# Side-chain replacements in a nanobody directed at a LysR substrate-binding domain

The target was a LysR substrate-binding domain-containing protein from Enterobacteriaceae.

Target sequence: MVIALPRDNPLATQPTLALEQLRDVAPILFPREVAPGLYELVYNSCLRAGIDMQRAWQSSEISSSLSMVNAGFGFALVPQSMTCIQQPNVSYHPLSGAPLKTDIAIAW

Starting nanobody, numbered sequentially along the chain: QVQLQESGGGLVQPGGSLRLSCIASGRTDEIYSEGWFRQVPGKERTFVSGINARLGKKYYVNSVKGRFTISRDRAKNTVYLQMNSLKPEDTAVYYCAAELAPPFEHYWGQGTQVTVSS

Here is the predicted structure of the unmutated complex.
Amino acid sequence: MVIALPRDNPLATQPTLALEQLRDVAPILFPREVAPGLYELVYNSCLRAGIDMQRAWQSSEISSSLSMVNAGFGFALVPQSMTCIQQPNVSYHPLSGAPLKTDIAIAW
Amino acid sequence: QVQLQESGGGLVQPGGSLRLSCIASGRTDEIYSEGWFRQVPGKERTFVSGINARLGKKYYVNSVKGRFTISRDRAKNTVYLQMNSLKPEDTAVYYCAAELAPPFEHYWGQGTQVTVSS
Repeated sequence: MVIALPRDNPLATQPTLALEQLRDVAPILFPREVAPGLYELVYNSCLRAGIDMQRAWQSSEISSSLSMVNAGFGFALVPQSMTCIQQPNVSYHPLSGAPLKTDIAIAW
Repeated sequence: QVQLQESGGGLVQPGGSLRLSCIASGRTDEIYSEGWFRQVPGKERTFVSGINARLGKKYYVNSVKGRFTISRDRAKNTVYLQMNSLKPEDTAVYYCAAELAPPFEHYWGQGTQVTVSS
């Protein structure tokens, strides 16, 4: 999982980011029914990082989350495979610290 | 602090057009992004279109590209959604939303009903 962030956000100058640095940026969530396992991982990871999930924006699908990042509504936590999708105002940032546990990453 | 008021909803036949307006008041100089979301009963409000207030760049969900156009009149603090070639699937309550600069605060309008029916 990587963080998708607007390029013009000051945090976008950092090569890696911790979720705790994004407490002042609105999270963007896709619908749970699209990918329940991925949704739970994203939601719980943000919640543990102290992000206010009650103020999250809702997308209609995962690709719409990147459009909302482009527009500057907030950040999205997306699979690393989506980093091949280039967008004009989206930068991708690996999470800082230790890699995610294998059982969390495999649960996709 | 930021108040958003939508207008322009209504009943229209398939293939018709509507123009939604969203007037912002309050801390409008702090708005970072503005956009439109829509909600059908029993579902969450989902993104339709947005505009980055700094860069002026416009974004659309795939289902409305080529049919909907977002625009902003900075002098009037108003964001518009021109909806052309309307389909029954576009029937929803449309909400204006704004995101302020960090720390983030986001605001919703009261919503305006759009109904596309034969």

All structures and outcomes described here were computed, and none was checked by experiment.

## Polar side chains of CDR2 and CDR3

The first round tested Asn52Leu in CDR2, which was predicted to impair binding. Asn52 had hydrogen-bonded to the backbone of target Ala71, something a leucine side chain cannot do. The variant could not be placed reliably on the target, so the missing bond was only a likely cause. The starting design remained the parent sequence.

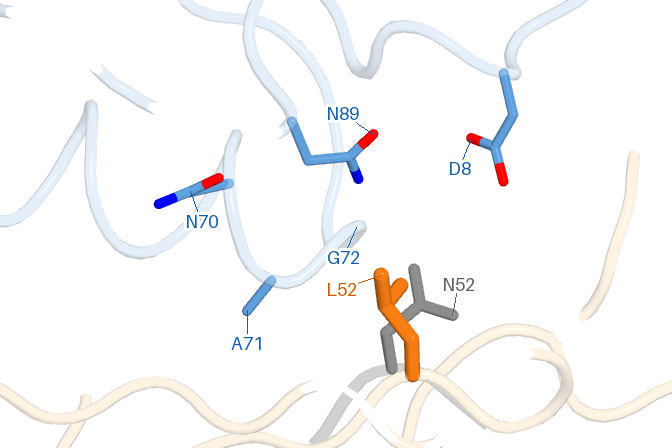
Asn52Leu near target Asn70, Ala71 and Gly72, with the old side chain gray, the new one orange and the target's residues blue. In every panel, a dashed line is a polar contact in that particular model; only those that persist from model to model count as bonds in the text.

With Glu99Gln in CDR3, the modelled interaction got stronger, and this variant became the parent sequence. Like the glutamate, Gln99 hydrogen-bonded to target Trp57 and lay against both Trp57 and Phe73, while binder Asn52 lost its bond to target Ala71. The contacts did not explain the gain, but a neutral amide probably cost less than a charge to bury among aromatic rings.

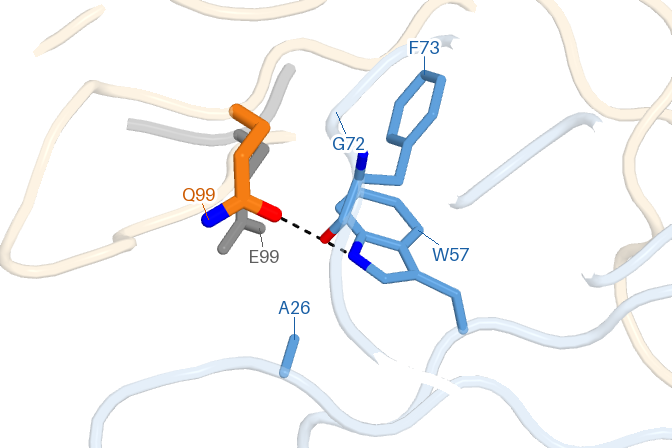
Glu99Gln beside target Trp57 and Phe73.

Asn52Arg left predicted binding about the same and was not retained. The arginine kept the contact with target Ala71 and formed a salt bridge with target Asp8, and binder Tyr59 gained a hydrogen bond to the backbone of target Asn70. However, binder Arg54 lost its own bridge to Asp8, and binder Tyr32 and Ser33 also gave up contacts, so gains and losses seem to have cancelled.

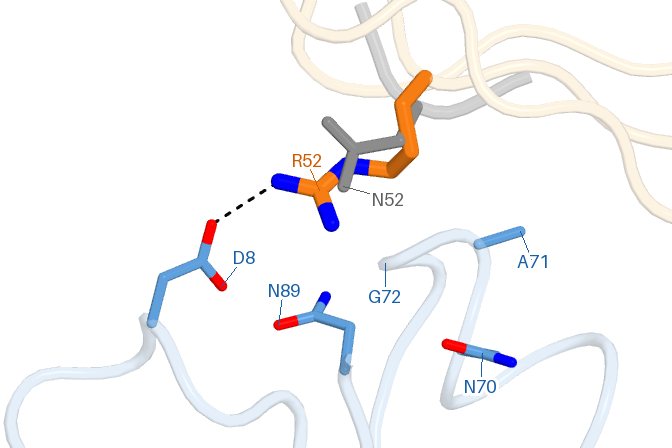
Arginine in place of binder Asn52, with target Asp8 and Ala71.

## The base of CDR2 and the edge of CDR3

Together, Gly50Ile and Arg54Lys were predicted to weaken binding greatly, and no dependable complex emerged. Gly50 had lain just within reach of target Ala71 and Phe73, where a branched side chain may not have fitted. Lysine preserved the charge that paired with target Asp8, though not arginine's geometry. The two effects could not be separated.

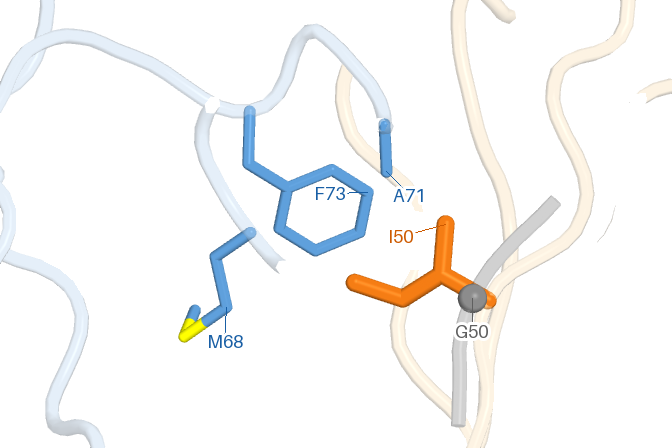
Gly50Ile next to target Met68, Ala71 and Phe73.

The next round paired Phe104Arg with His106Met, made little difference to predicted binding, and was set aside. Phe104 had rested on target Val25, whereas the arginine only grazed target Asp24. Methionine lay against target Arg55 and Trp57 as histidine had, suggesting that this contact did not require a ring.

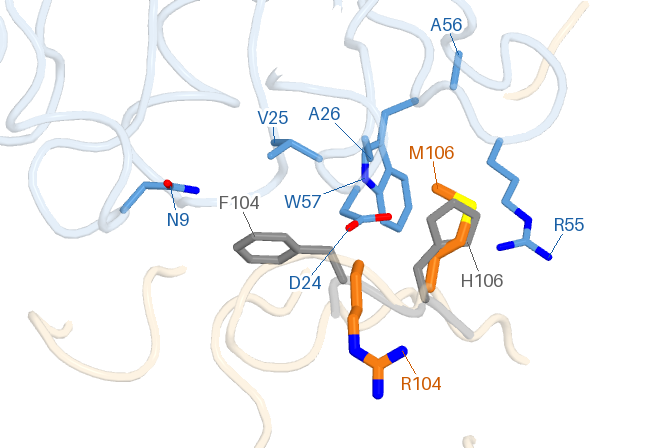
Phe104Arg and His106Met with target Asp24, Val25, Arg55 and Trp57.

Gly50Leu, Tyr59Ser and His106Asp in combination were expected to hurt severely, and the binding mode became uncertain. Leucine added bulk at position 50, serine removed a ring that had covered target Ser67, Asn70 and Ala71, and aspartate introduced a charge near target Trp57. Any of these could have contributed.

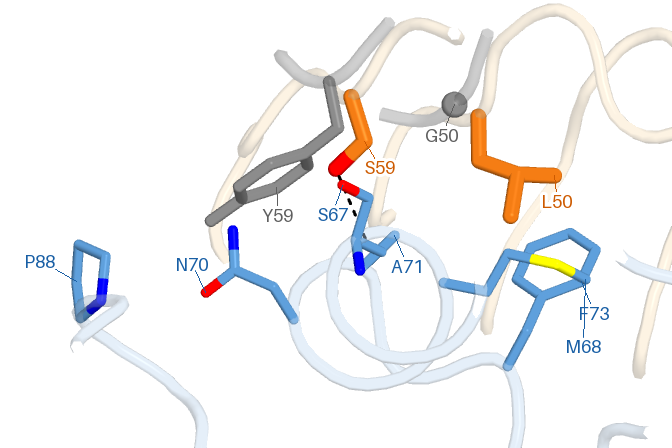
Tyr59Ser and Gly50Leu near target Ser67, Asn70, Ala71 and Phe73.

When Asn52Asp was combined with Phe104Leu, the modelled interaction got weaker. Leu104 touched target Asp24 and Val25 and made a backbone hydrogen bond to target Arg55, but Asp52 largely withdrew from target Ala71. Aspartate, like leucine, lacks the side-chain hydrogen-bond donor of asparagine and arginine, which may have mattered at position 52, although this round did not isolate it.

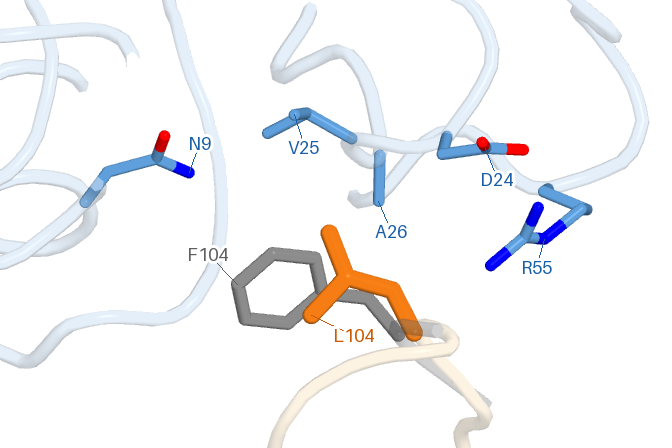
Phe104Leu beside target Asp24, Val25 and Arg55.

## Positions facing the target's aromatic residues

Gly35Tyr with Arg54Lys was predicted to impair binding heavily, leaving no well-defined complex. Gly35 in CDR1 had been in marginal contact with target Phe73, and a tyrosine ring may have crowded it. The lysine, which again altered the partner of target Asp8, could also have been responsible.

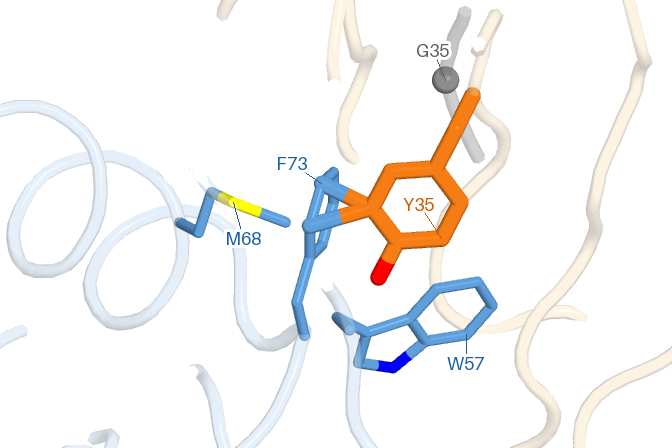
Gly35Tyr among target Trp57, Met68 and Phe73.

On its own, Ala97Gln was predicted to weaken binding sharply. The alanine methyl group had sat against target Trp57, and the variant had no reliable placement. The simplest inference was that a long, polar side chain did not fit against the indole ring.

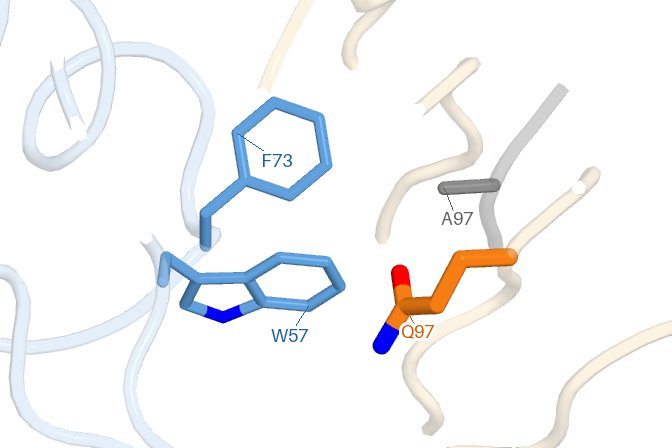
Ala97Gln with target Trp57 and Phe73.

The modelled interaction also got much weaker with Gly50Arg and Leu55Arg, and no convincing complex was obtained. Binder Leu55 had only brushed target Asn89, so crowding near target Ala71 and Phe73 at position 50 seemed the likelier cause. Every enlargement of Gly50 fared badly, though always in company with other replacements.

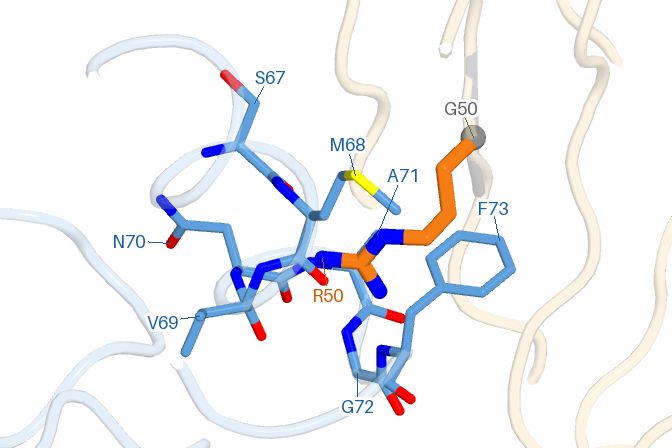
Gly50Arg laid onto the parent's pose, near target Met68, Ala71 and Phe73.

## CDR1 and the neighbouring loops

Tyr32Arg and Ser33Gly were together predicted to improve binding, and both entered the parent sequence. Tyr32 had hydrogen-bonded to target Asp8, and Ser33 to the backbone of target Ala71 and Gly72. Their successors made only glancing contacts around Ala71 and Gly72, while binder Pro103 came to rest on target Asp24. With polar bonds lost, the contacts offered no clear explanation.

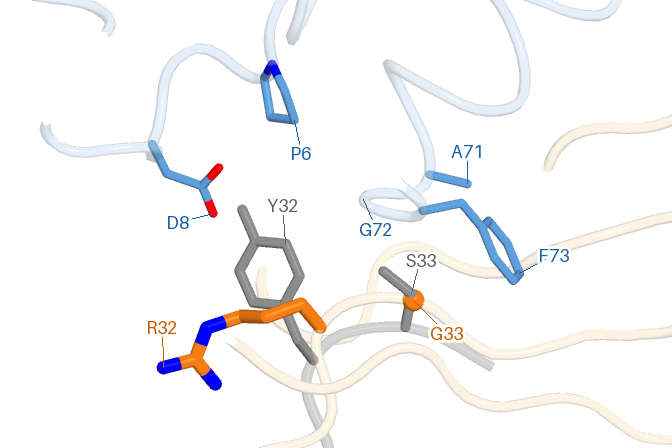
Tyr32Arg and Ser33Gly near target Asp8, Ala71, Gly72 and Phe73.

A round combining Gly33Met, Glu34Ile and Phe104Leu was expected to hurt greatly and yielded no trustworthy structure. Binder residues 33 and 34 had both skimmed target Phe73, and methionine may have been too large there. Phe104 had bonded to target Arg55 through its backbone, which leucine had also done earlier, but no single cause could be assigned.

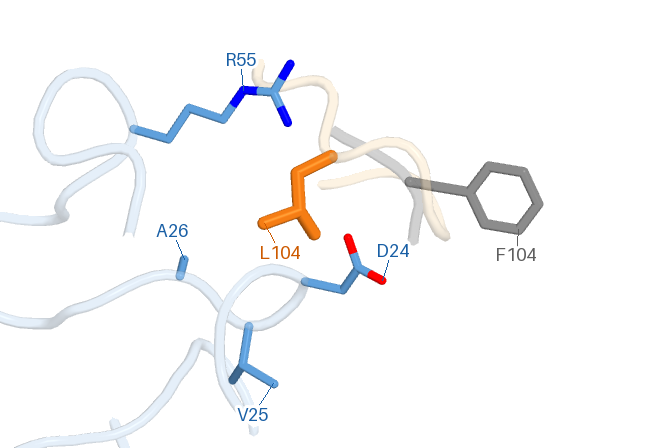
Phe104Leu with target Asp24, Val25, Ala26 and Arg55.

Tyr59Gln was predicted to weaken binding. The glutamine gained a hydrogen bond to target Ser67 and still touched Asn70, but lost the tyrosine's contact with Ala71. Elsewhere, binder Lys57 met target Pro88 and binder Pro103 left target Asp24. A broad ring across this target helix appeared to be worth more than one added polar bond.

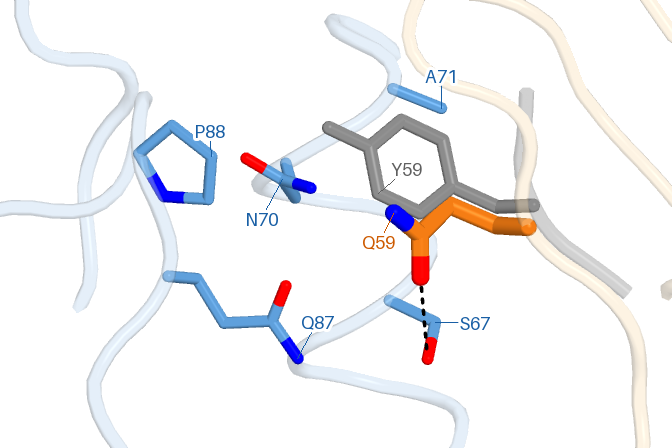
Tyr59Gln against target Ser67, Asn70 and Ala71.

Glu34Met, Gly35Thr and Leu55Asp were jointly predicted to impair binding severely, and the complex could not be modelled with confidence. The first two replacements altered residues bordering target Phe73, and the third put a charge where leucine had touched target Asn89. Crowding at position 35 would fit the earlier tyrosine result but was not established.

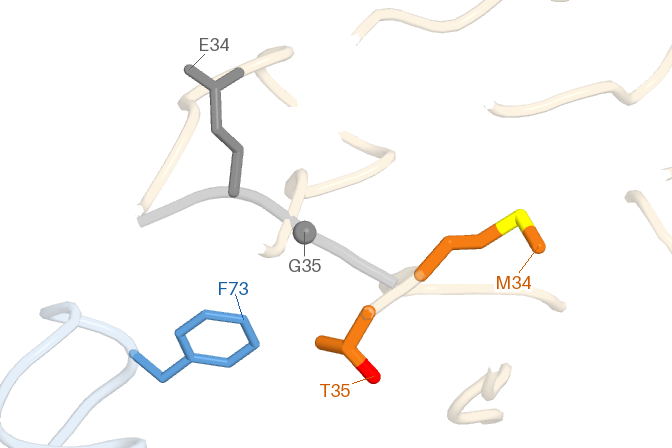
Gly35Thr and Glu34Met beside target Phe73.

With Gly33Thr and Ala97Arg, the modelled interaction got far weaker. Thr33 met target Phe73 and Arg97 lay along target Arg55 and Trp57, but the binder shifted. Its Arg32 gained a salt bridge to target Asp8, while its framework lost the contacts of Phe37 with target Met68 and Phe73, and of Thr46 with target Ser59. Given the Ala97Gln result, the long arginine plausibly pushed the framework away.

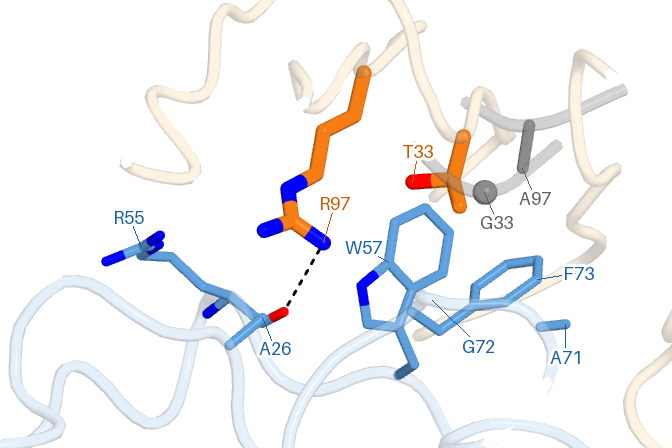
Gly33Thr and Ala97Arg with target Arg55, Trp57 and Phe73.

The combination of Glu30Thr, Gly33Ala and Phe104Lys was predicted to strengthen binding and became the parent sequence. Position 30 made no lasting contact before or after. Ala33 settled against target Gly72 and Phe73, apparently filling a small space. Lys104 kept the backbone bond to target Arg55 and lay against it and target Asp24, whose charge may have suited lysine. Binder Asn52 regained its bond to target Ala71, and binder Pro103 left Asp24. No one replacement could be credited.

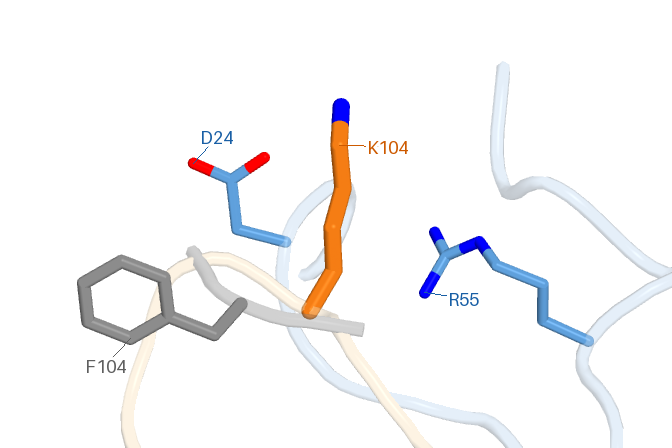
Phe104Lys between target Asp24 and Arg55.

## CDR2 along the target helix

Tyr59Trp had no appreciable effect on predicted binding, so tyrosine was kept. Tryptophan covered target Ser67, Asn70 and Ala71 as before and also reached Pro88. Either aromatic ring seemed adequate for this surface.

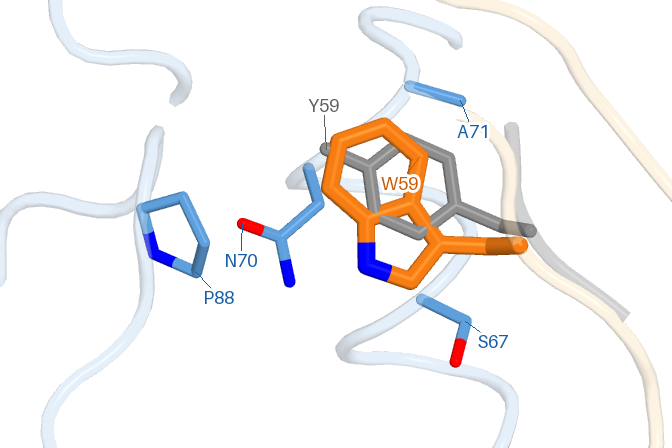
Tyr59Trp with target Ser67, Asn70, Ala71 and Pro88.

Arg54Tyr, Tyr59Ile and Ala98Lys were together expected to hurt substantially. Ile59 touched the same target residues as the tyrosine, and position 98 remained only marginally in contact with target Trp57. The clearest change was the loss of the salt bridge between binder Arg54 and target Asp8, a plausible but unproven cause.

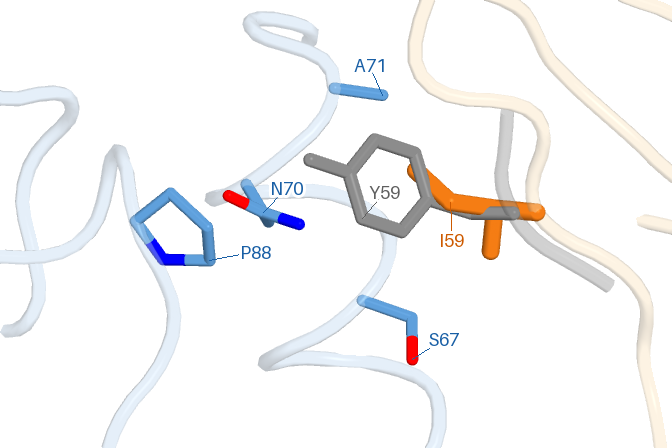
Tyr59Ile beside target Ser67, Asn70 and Ala71.

## What the target asks of a binder

The best design carried Glu30Thr, Tyr32Arg, Ser33Ala, Glu99Gln and Phe104Lys. It was predicted to bind far better than the starting nanobody, with moderate confidence in the modelled interface.

Final sequence: QVQLQESGGGLVQPGGSLRLSCIASGRTDTIRAEGWFRQVPGKERTFVSGINARLGKKYYVNSVKGRFTISRDRAKNTVYLQMNSLKPEDTAVYYCAAQLAPPKEHYWGQGTQVTVSS

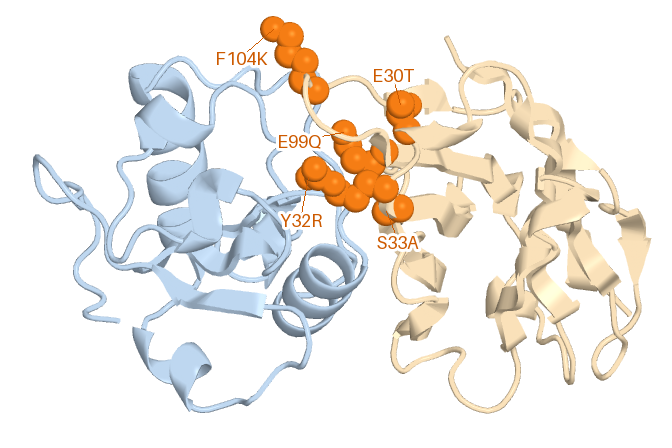
The final complex, with the target pale blue, the binder pale orange and side chains that differ from the start as orange spheres.

The modelled interface centred on target Trp57, Met68 and Phe73, covered by binder Phe37, Phe47, Ala97, Gln99, His106 and Trp108. Binder Glu44, Thr46 and Phe47 also followed the target loop from Gln58 to Ser60, with Phe47 forming a backbone hydrogen bond to Gln58. The framework residues were never varied. Against the aromatic patch, the predictions favored a small side chain at binder position 97 and a neutral amide at 99.

Along the target helix, they favored an aromatic ring at binder position 59 and a hydrogen-bond donor at 52. With less certainty, since the replacements came in groups, they favored Arg54 opposite target Asp8, lysine at 104 near target Asp24, alanine or glycine at 33, and glycine at 35 and 50. The changes to avoid were those that added bulk at the small positions facing target Trp57 and Phe73, or traded the binder's close packing for an extra polar bond.